# Reshaping a minibinder for a glutathione S-transferase

A lone tryptophan offers the only aromatic side chain in this site on a glutathione S-transferase from Alphaproteobacteria, where helices meet a strand. The binder is a helical miniprotein of 63 residues. Every structure here is computed rather than measured, as is every gain, loss or tie.

Target sequence: MTEPIFHMCRAGEWTDALARGAYAGSSQDMADGFIHFSTAAQLPESAARHRRGQPGLVLLTVDPVPLGAALKWEPSRAGQLFPHLYGALPVSAVLRADPMPLGPDGVPRVPPHAAPGPAPGPAPETVP

Starting binder: SAEEEVAAFFERIAKREDLDYVRENIRLALASGSKKVVEAAVKGLSKVYGEEEAKRLIREEAQ

Predicted structure:
Amino acid sequence: MTEPIFHMCRAGEWTDALARGAYAGSSQDMADGFIHFSTAAQLPESAARHRRGQPGLVLLTVDPVPLGAALKWEPSRAGQLFPHLYGALPVSAVLRADPMPLGPDGVPRVPPHAAPGPAPGPAPETVP
Amino acid sequence: SAEEEVAAFFERIAKREDLDYVRENIRLALASGSKKVVEAAVKGLSKVYGEEEAKRLIREEAQ
């Protein structure tokens, strides 16, 4: 029922988060006082607007459920509601972390699992 | 703890059964430069692959 939310960070920010057990946000997030997220529908525009030309990004796919009341849906650009996290993101809330290479137009490529629609192609079954 | 958070993350990604993806995340753990992060990754991966395979995967990516 609950759709994942997405955040693009620099690889170094993610490796620091692994060391600390929690991700504190980008420099912009720290300046604003909350971590900015996107829905799957919002992610392509966010990538084009804010991350064009930036290599070395990692896409964090996040379970919003354990974030609780610290996650607020607030209006931002164009009056759309965006997920904002008022606090650090625990590493255990991250469902997957994927490098985001730039596409031919210089915009970070949204991977298939973050695109609107069905999940990307099959993975092997769980190995016991 | 930070170790528990990282171990939980690596256990989760191992269960998705996409080995290329697991290897990419092992490389990120190695790039952290933190022995604690790598040890936590081994702990999480071991719950899915067993300790020997988890350590083999780490060594392979460290080359």

In the starting design, our first lead, binder F9 on helix 1 rests against that tryptophan, target W14, and against target V91, V94 and R96. Helix 2 reaches target T15 and the stretch from R96 to P99, while helix 3 meets target L18 and A19.

## E4K

Problem: What does reversing a charge on helix 1 with E4K do?

Solution: The mutant ranks about level with the start, which remains the current lead. Neither glutamate nor lysine makes a lasting contact with the target, which probably explains the indifference.

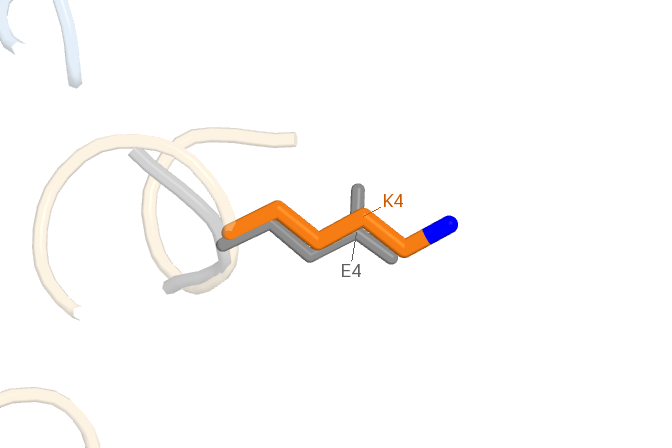
E4K has no target residue near enough to draw; close-ups show old side chains in gray, new ones in orange and target residues in blue. In every panel, a dashed line is a polar contact in that particular model; the text follows the consensus of the predictions, so the two can differ.

## R12V and E17N

Problem: How does R12V in helix 1 fare alongside the loop change E17N?

Solution: The predicted loss is large, and both are dropped. Binder R12 hydrogen-bonds to the backbone of target S92 and V94 and lies against L95, whereas binder E17 has no stable partner. The mutant cannot be placed reliably. Valine's inability to replace those bonds is the likelier cause, though neither change is isolated.

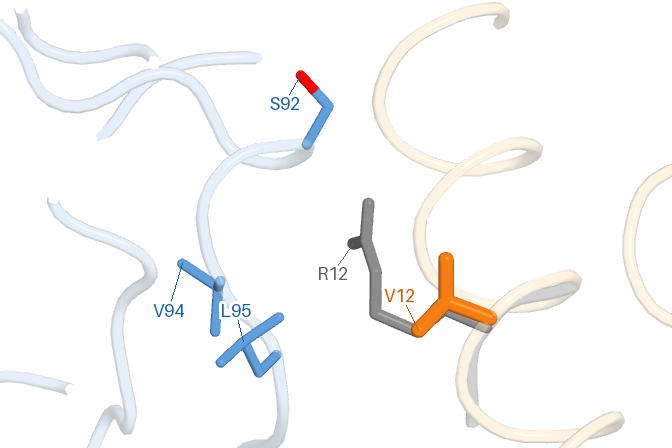
R12V is shown with target S92, V94 and L95.

## R16V and S32K

Problem: What follows from R16V in helix 1 plus S32K in helix 2?

Solution: Predicted binding is essentially unchanged, and the current lead stays. Valine removes a positive charge near target R96 but only grazes that residue, and lysine touches target T15 as serine does. Binder E24 also ceases to sit near the like charge of target D98. Easing these repulsions brings no evident net benefit.

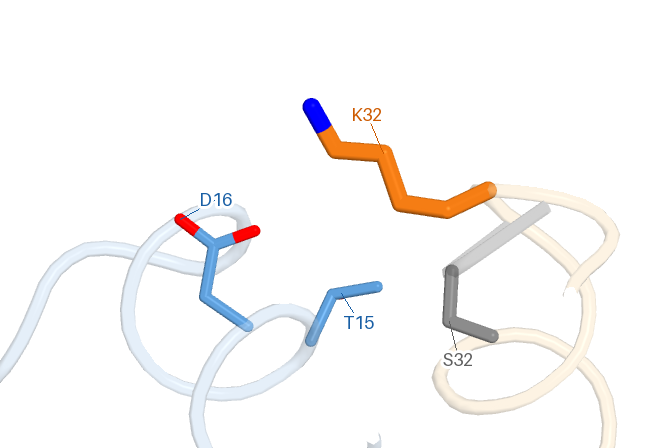
S32K appears beside target T15 and D16.

## E17Q

Problem: Does neutralizing a loop charge with E17Q matter?

Solution: The ranking hardly moves, so the change is not kept. Neither side chain engages the target steadily in this design. The like-charge pairing of binder E24 and target D98 disappears again, with no apparent reward.

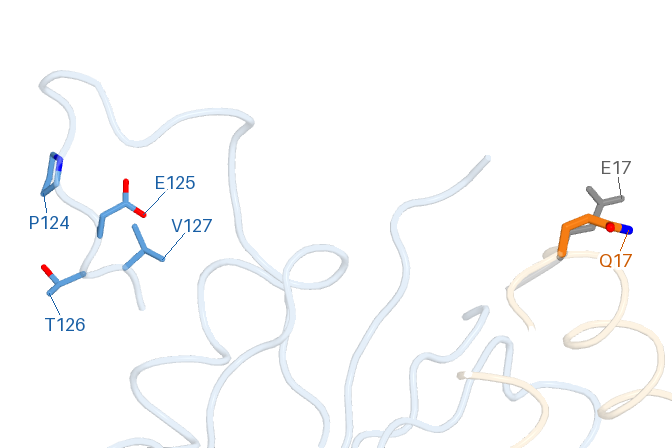
E17Q is drawn with target P124, E125, T126 and V127.

## R16Y

Problem: What happens when R16Y puts an aromatic ring on helix 1?

Solution: This mutant is predicted to bind much more tightly and becomes the current lead. Where arginine holds a like charge near target R96, tyrosine packs against target L95 and R96 and hydrogen-bonds to the L95 backbone. Binder Y21 also gains packing against target A97. Since the mutant carrying R16V removes the same charge without a gain, the new contacts probably matter more than charge relief alone.

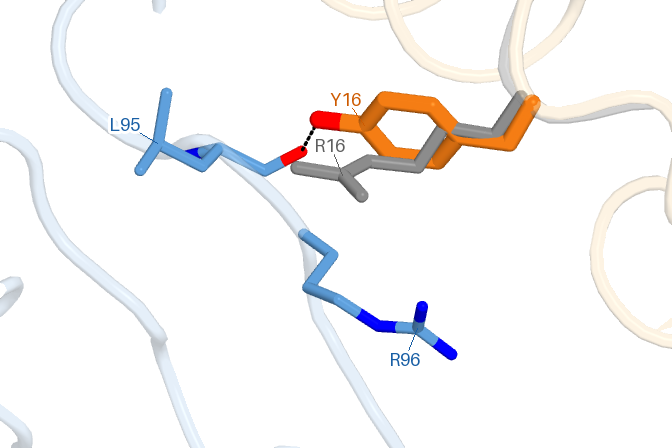
R16Y is shown with target L95 and R96.

## E24Q and L28F

Problem: How does the current lead respond to E24Q and L28F, both in helix 2?

Solution: The pair ranks lower and is set aside. Glutamine removes the charge near target D98 and touches P99. Phenylalanine keeps leucine's contact with target T15 and adds W14, V58 and P99, while binder E17 gains a salt bridge to target R96. However, binder Y16 loses its hold on target L95, and binder F9 leaves target R96. These losses elsewhere may outweigh the additions.

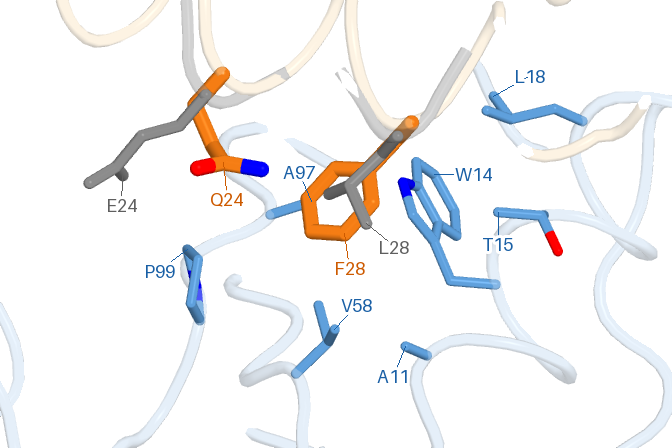
L28F and E24Q appear among target residues including W14, T15, V58 and P99.

## R12L and Y21L

Problem: What comes of placing leucines in helices 1 and 2 with R12L and Y21L?

Solution: Much weaker binding is predicted, so neither is retained. Binder L12 loses arginine's contacts with target S92, V94 and L95. Binder L21 only brushes target R96, A97 and D98, without tyrosine's hydrogen bond to the A97 backbone. The binder shifts, giving up packing against target R20, G21 and V91. Leucine side chains cannot hydrogen-bond, so the pair plausibly removes anchors from both helices.

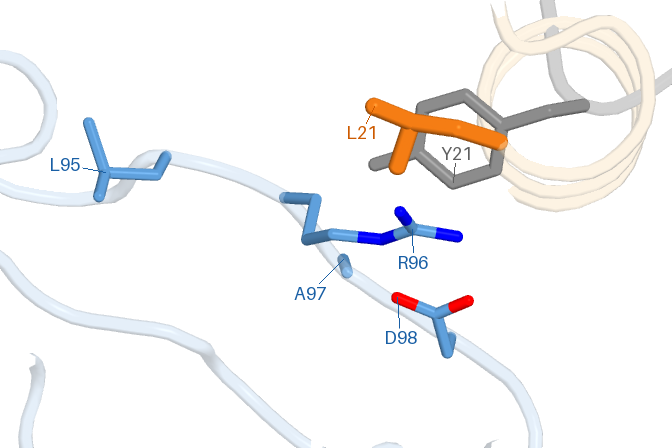
Y21L is drawn with target L95 through D98.

## A2Y

Problem: What is the effect of A2Y, near the start of helix 1?

Solution: It ranks far lower and is discarded. Alanine sits against target R20, but with tyrosine the model finds no dependable binding position. This change stands alone, so the loss belongs to it; a reasonable inference is that the ring lacks room.

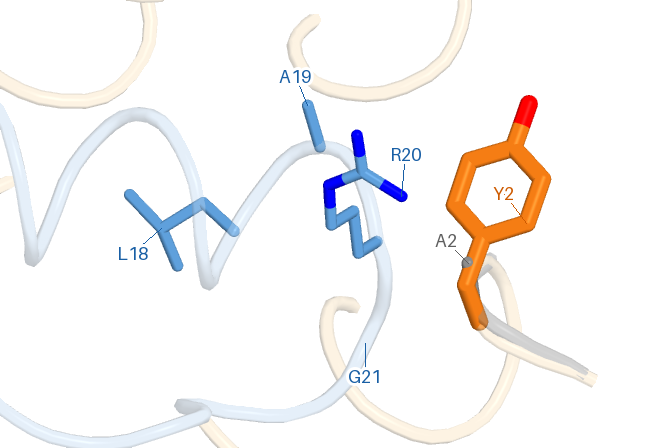
A2Y is shown beside target L18, A19, R20 and G21.

## Y16W and V37I

Problem: How do two enlargements, Y16W in helix 1 and V37I in helix 3, perform?

Solution: They bring a large predicted loss and are not adopted. In the current lead, Y16 contacts target L95 and R96, and binder V37 meets target L18 and A19. The mutant's placement is uncertain. Losing the tyrosine hydroxyl or crowding either spot could be responsible.

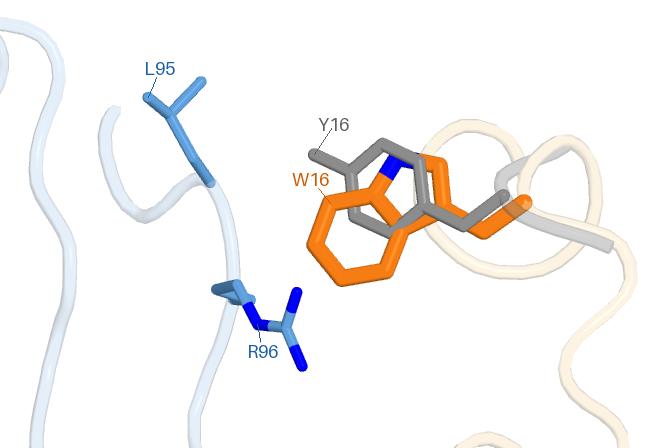
Y16W appears with target L95 and R96.

## E5S and N25Y

Problem: What if E5S shortens a helix 1 side chain while N25Y enlarges one on helix 2?

Solution: The mutant is predicted to bind far more weakly, and the current lead stands. Binder E5 touches target G21 and V91 and hydrogen-bonds to the side chain and backbone of S92. Binder N25 bonds to the target A97 backbone. No convincing complex emerges after the changes, perhaps because serine lacks the reach or tyrosine cannot mimic the compact amide.

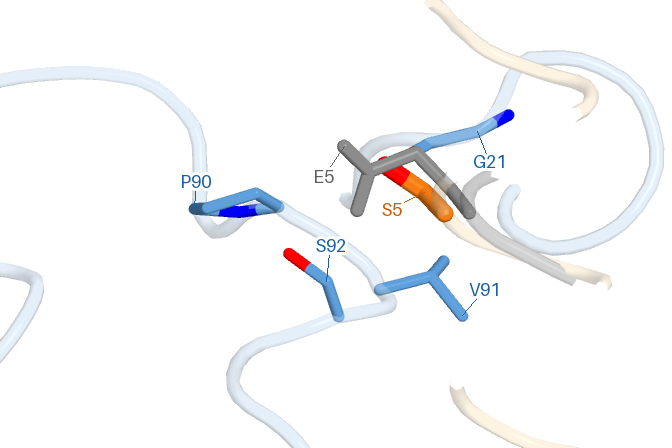
E5S is shown with target G21, P90, V91 and S92.

## V6W and Y21H

Problem: Where do V6W in helix 1 and Y21H in helix 2 leave the design?

Solution: It ranks far below the current lead, so both are dropped. Binder V6 normally nestles against target L18, and binder Y21 lies along target R96 to D98, bonding to the A97 backbone. Tryptophan may be too bulky, or histidine too short, but the modelled arrangement is too uncertain to tell.

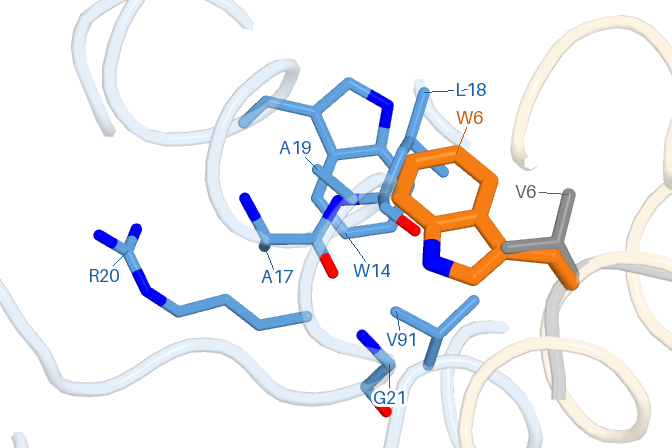
V6W, laid onto the earlier design's pose, is shown with target residues including W14, L18 and V91.

## E5D and E24R

Problem: What results from E5D in helix 1 with the helix 2 charge reversal E24R?

Solution: A steep predicted loss rules the pair out. Arginine might be expected to suit target D98 better than glutamate does, yet the mutant has no well-defined docking. Aspartate keeps the charge of binder E5 but is a carbon shorter, possibly too short to bond with target S92. Either change could be at fault.

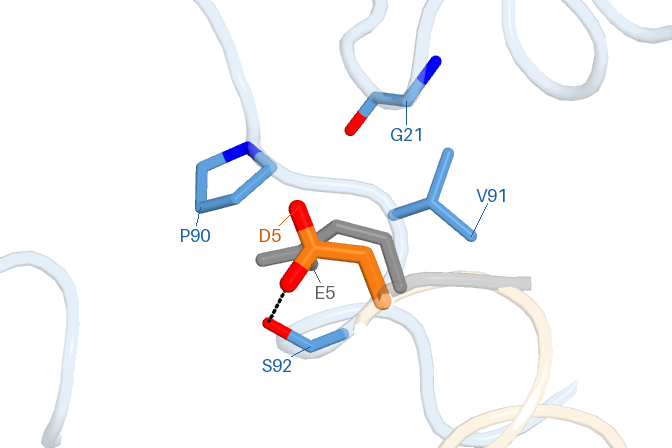
E5D is drawn near target G21, P90, V91 and S92.

## E5Y and R12V

Problem: How does helix 1 take E5Y together with R12V?

Solution: Computed binding is much weaker, and neither change survives. Both original side chains hydrogen-bond to the target S92 backbone, and without them the binder has no trustworthy placement. This fits a role as polar anchors, without separating their contributions.

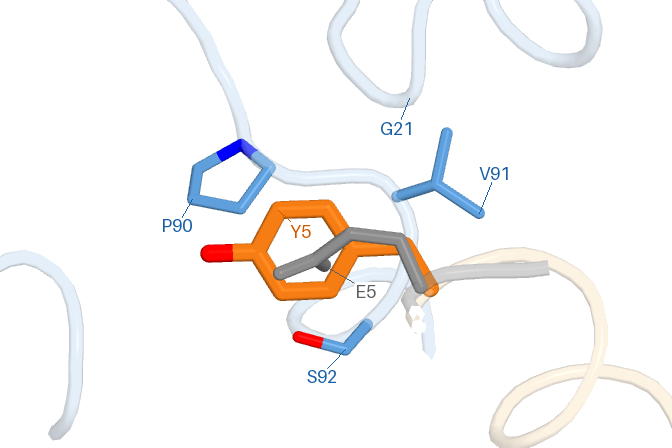
E5Y, overlaid on the earlier design's pose, appears with target G21, P90, V91 and S92.

## E5Q and R12K

Problem: What about E5Q and R12K at the same two positions?

Solution: This mutant also ranks far lower and is rejected. Glutamine keeps the bonds to target S92 and trades packing against V91 for a bond to its backbone. Lysine retains target S92 and L95 but misses V94. Binder Y16 loses its bond and packing with target L95, while binder E17 gains a salt bridge to target R96. With so much preserved, the contacts do not fully explain the size of the drop.

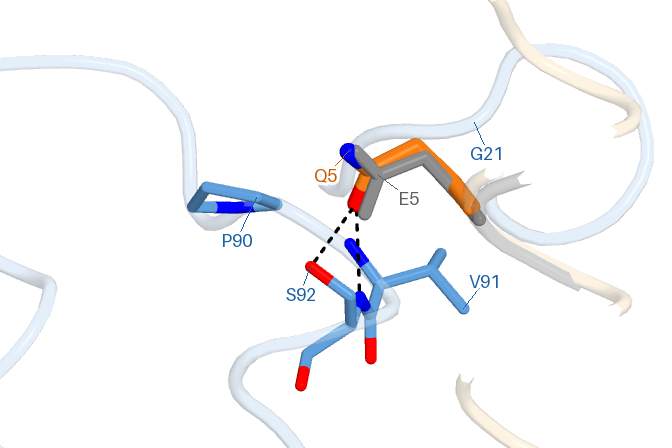
E5Q is shown beside target G21, P90, V91 and S92.

## Y21V and L28F

Problem: What happens when Y21V removes a ring from helix 2 and L28F adds one?

Solution: The result is a predicted gain, and this mutant becomes the current lead. Valine keeps only tyrosine's contact with target R96, while phenylalanine exchanges target T15 for W14, V58, A97 and P99, a largely nonpolar patch suited to a ring. Binder I13 and E17 now pack against target R96, with E17 forming a salt bridge. Binder Y16 releases target L95, and binder E5 leaves target V91.

Because L28F ranks lower when paired with E24Q, the smaller residue at binder position 21 may let the ring settle differently. Neither Y21V nor L28F is tested alone, so the credit goes to the pair.

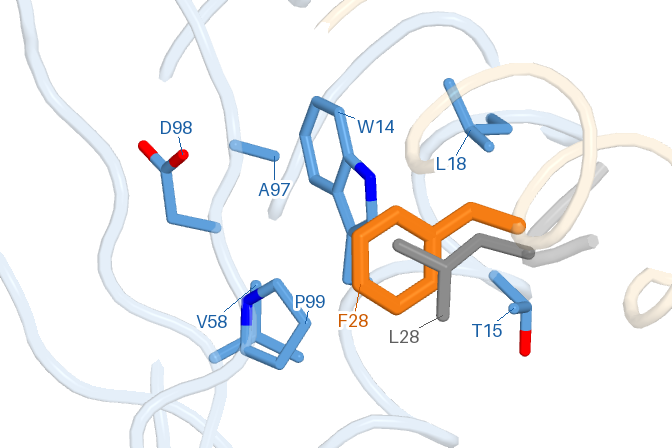
L28F is drawn among target residues including W14, V58, A97 and P99.

## E24Q

Problem: What does E24Q do by itself in this helix 2?

Solution: It is a near tie in the ranking, and glutamate stays. Both side chains lean on target P99, suggesting that charge matters little here. It also hints that E24Q alone does not explain the earlier loss with L28F, although the background differs.

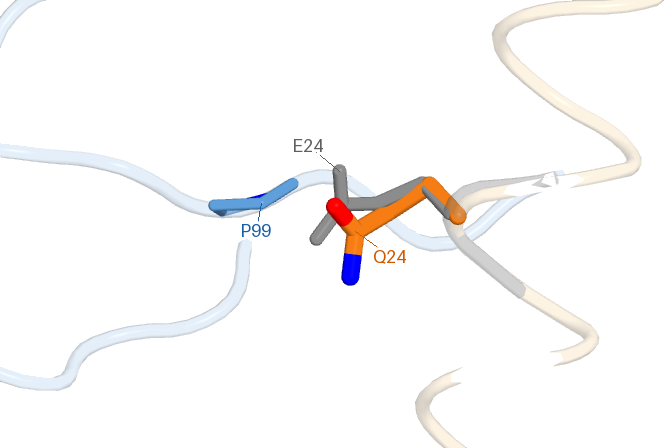
E24Q appears next to target P99.

## I13E

Problem: How does adding an acid to helix 1 with I13E turn out?

Solution: The mutant is predicted to bind much more weakly, so isoleucine remains. Both residues pack against target R96, but glutamate gains no salt bridge. The contacts leave the loss unexplained; one possibility is the cost of partly burying a charge where a hydrophobic side chain fits.

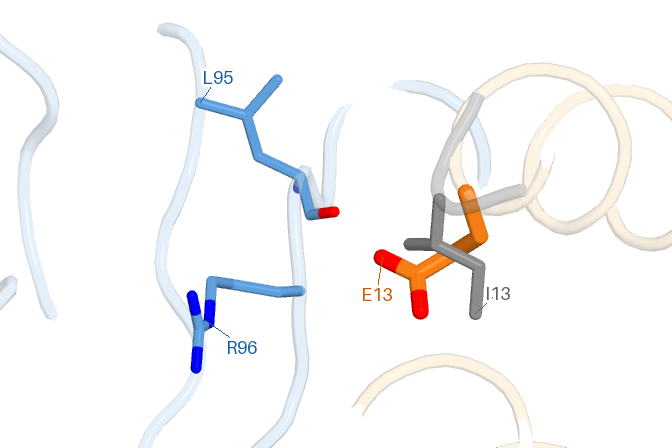
I13E is shown with target L95 and R96.

## E17Q and N25F

Problem: What do the loop change E17Q and the helix 2 change N25F do together?

Solution: They produce a large predicted loss and are left out. Glutamine cannot keep the salt bridge to target R96, nor phenylalanine the hydrogen bond to the target A97 backbone, and the mutant's position is unresolved. E17Q is neutral in the starting design, but that design lacks the bridge, so the blame cannot go to N25F alone.

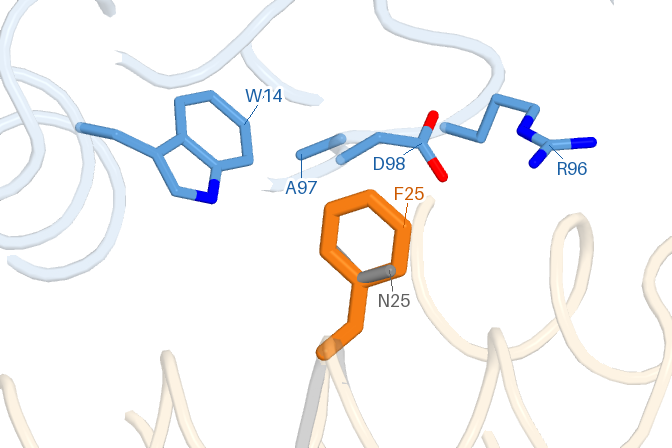
N25F, superimposed on the earlier design's pose, is drawn with target W14, R96, A97 and D98.

## The design with R16Y, Y21V and L28F

The best design overall carries R16Y, Y21V and L28F. It ranks far higher than the start, and its interface is predicted with confidence.

Final binder: SAEEEVAAFFERIAKYEDLDVVRENIRFALASGSKKVVEAAVKGLSKVYGEEEAKRLIREEAQ

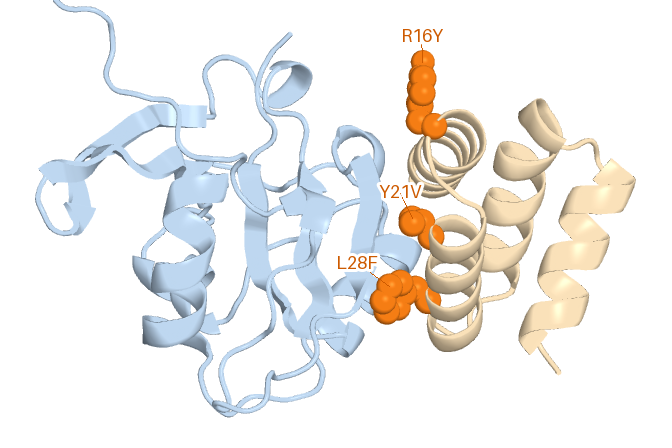
The whole final complex shows the target in pale blue and the binder in pale orange, with R16Y, Y21V and L28F as orange spheres.

## What this target wants

The predictions favor polar side chains that reach the target's backbone: binder E5 and R12 at target S92, and binder N25 at target A97. Every mutant altering one of these ranks far lower, although each carries two changes.

They also favor binder F9 and F28 against target W14, with F28 accompanied by a small valine at binder position 21. Around target R96, the preferred design offers a hydrophobic I13 and an acidic E17. Tyrosine is favored over arginine at binder position 16, though its contacts with target L95 do not persist in the final model.

The predictions argue against a bulky ring at binder position 2 and an acid at 13. Less certainly, they discourage enlarging binder V6 or V37 beside target L18.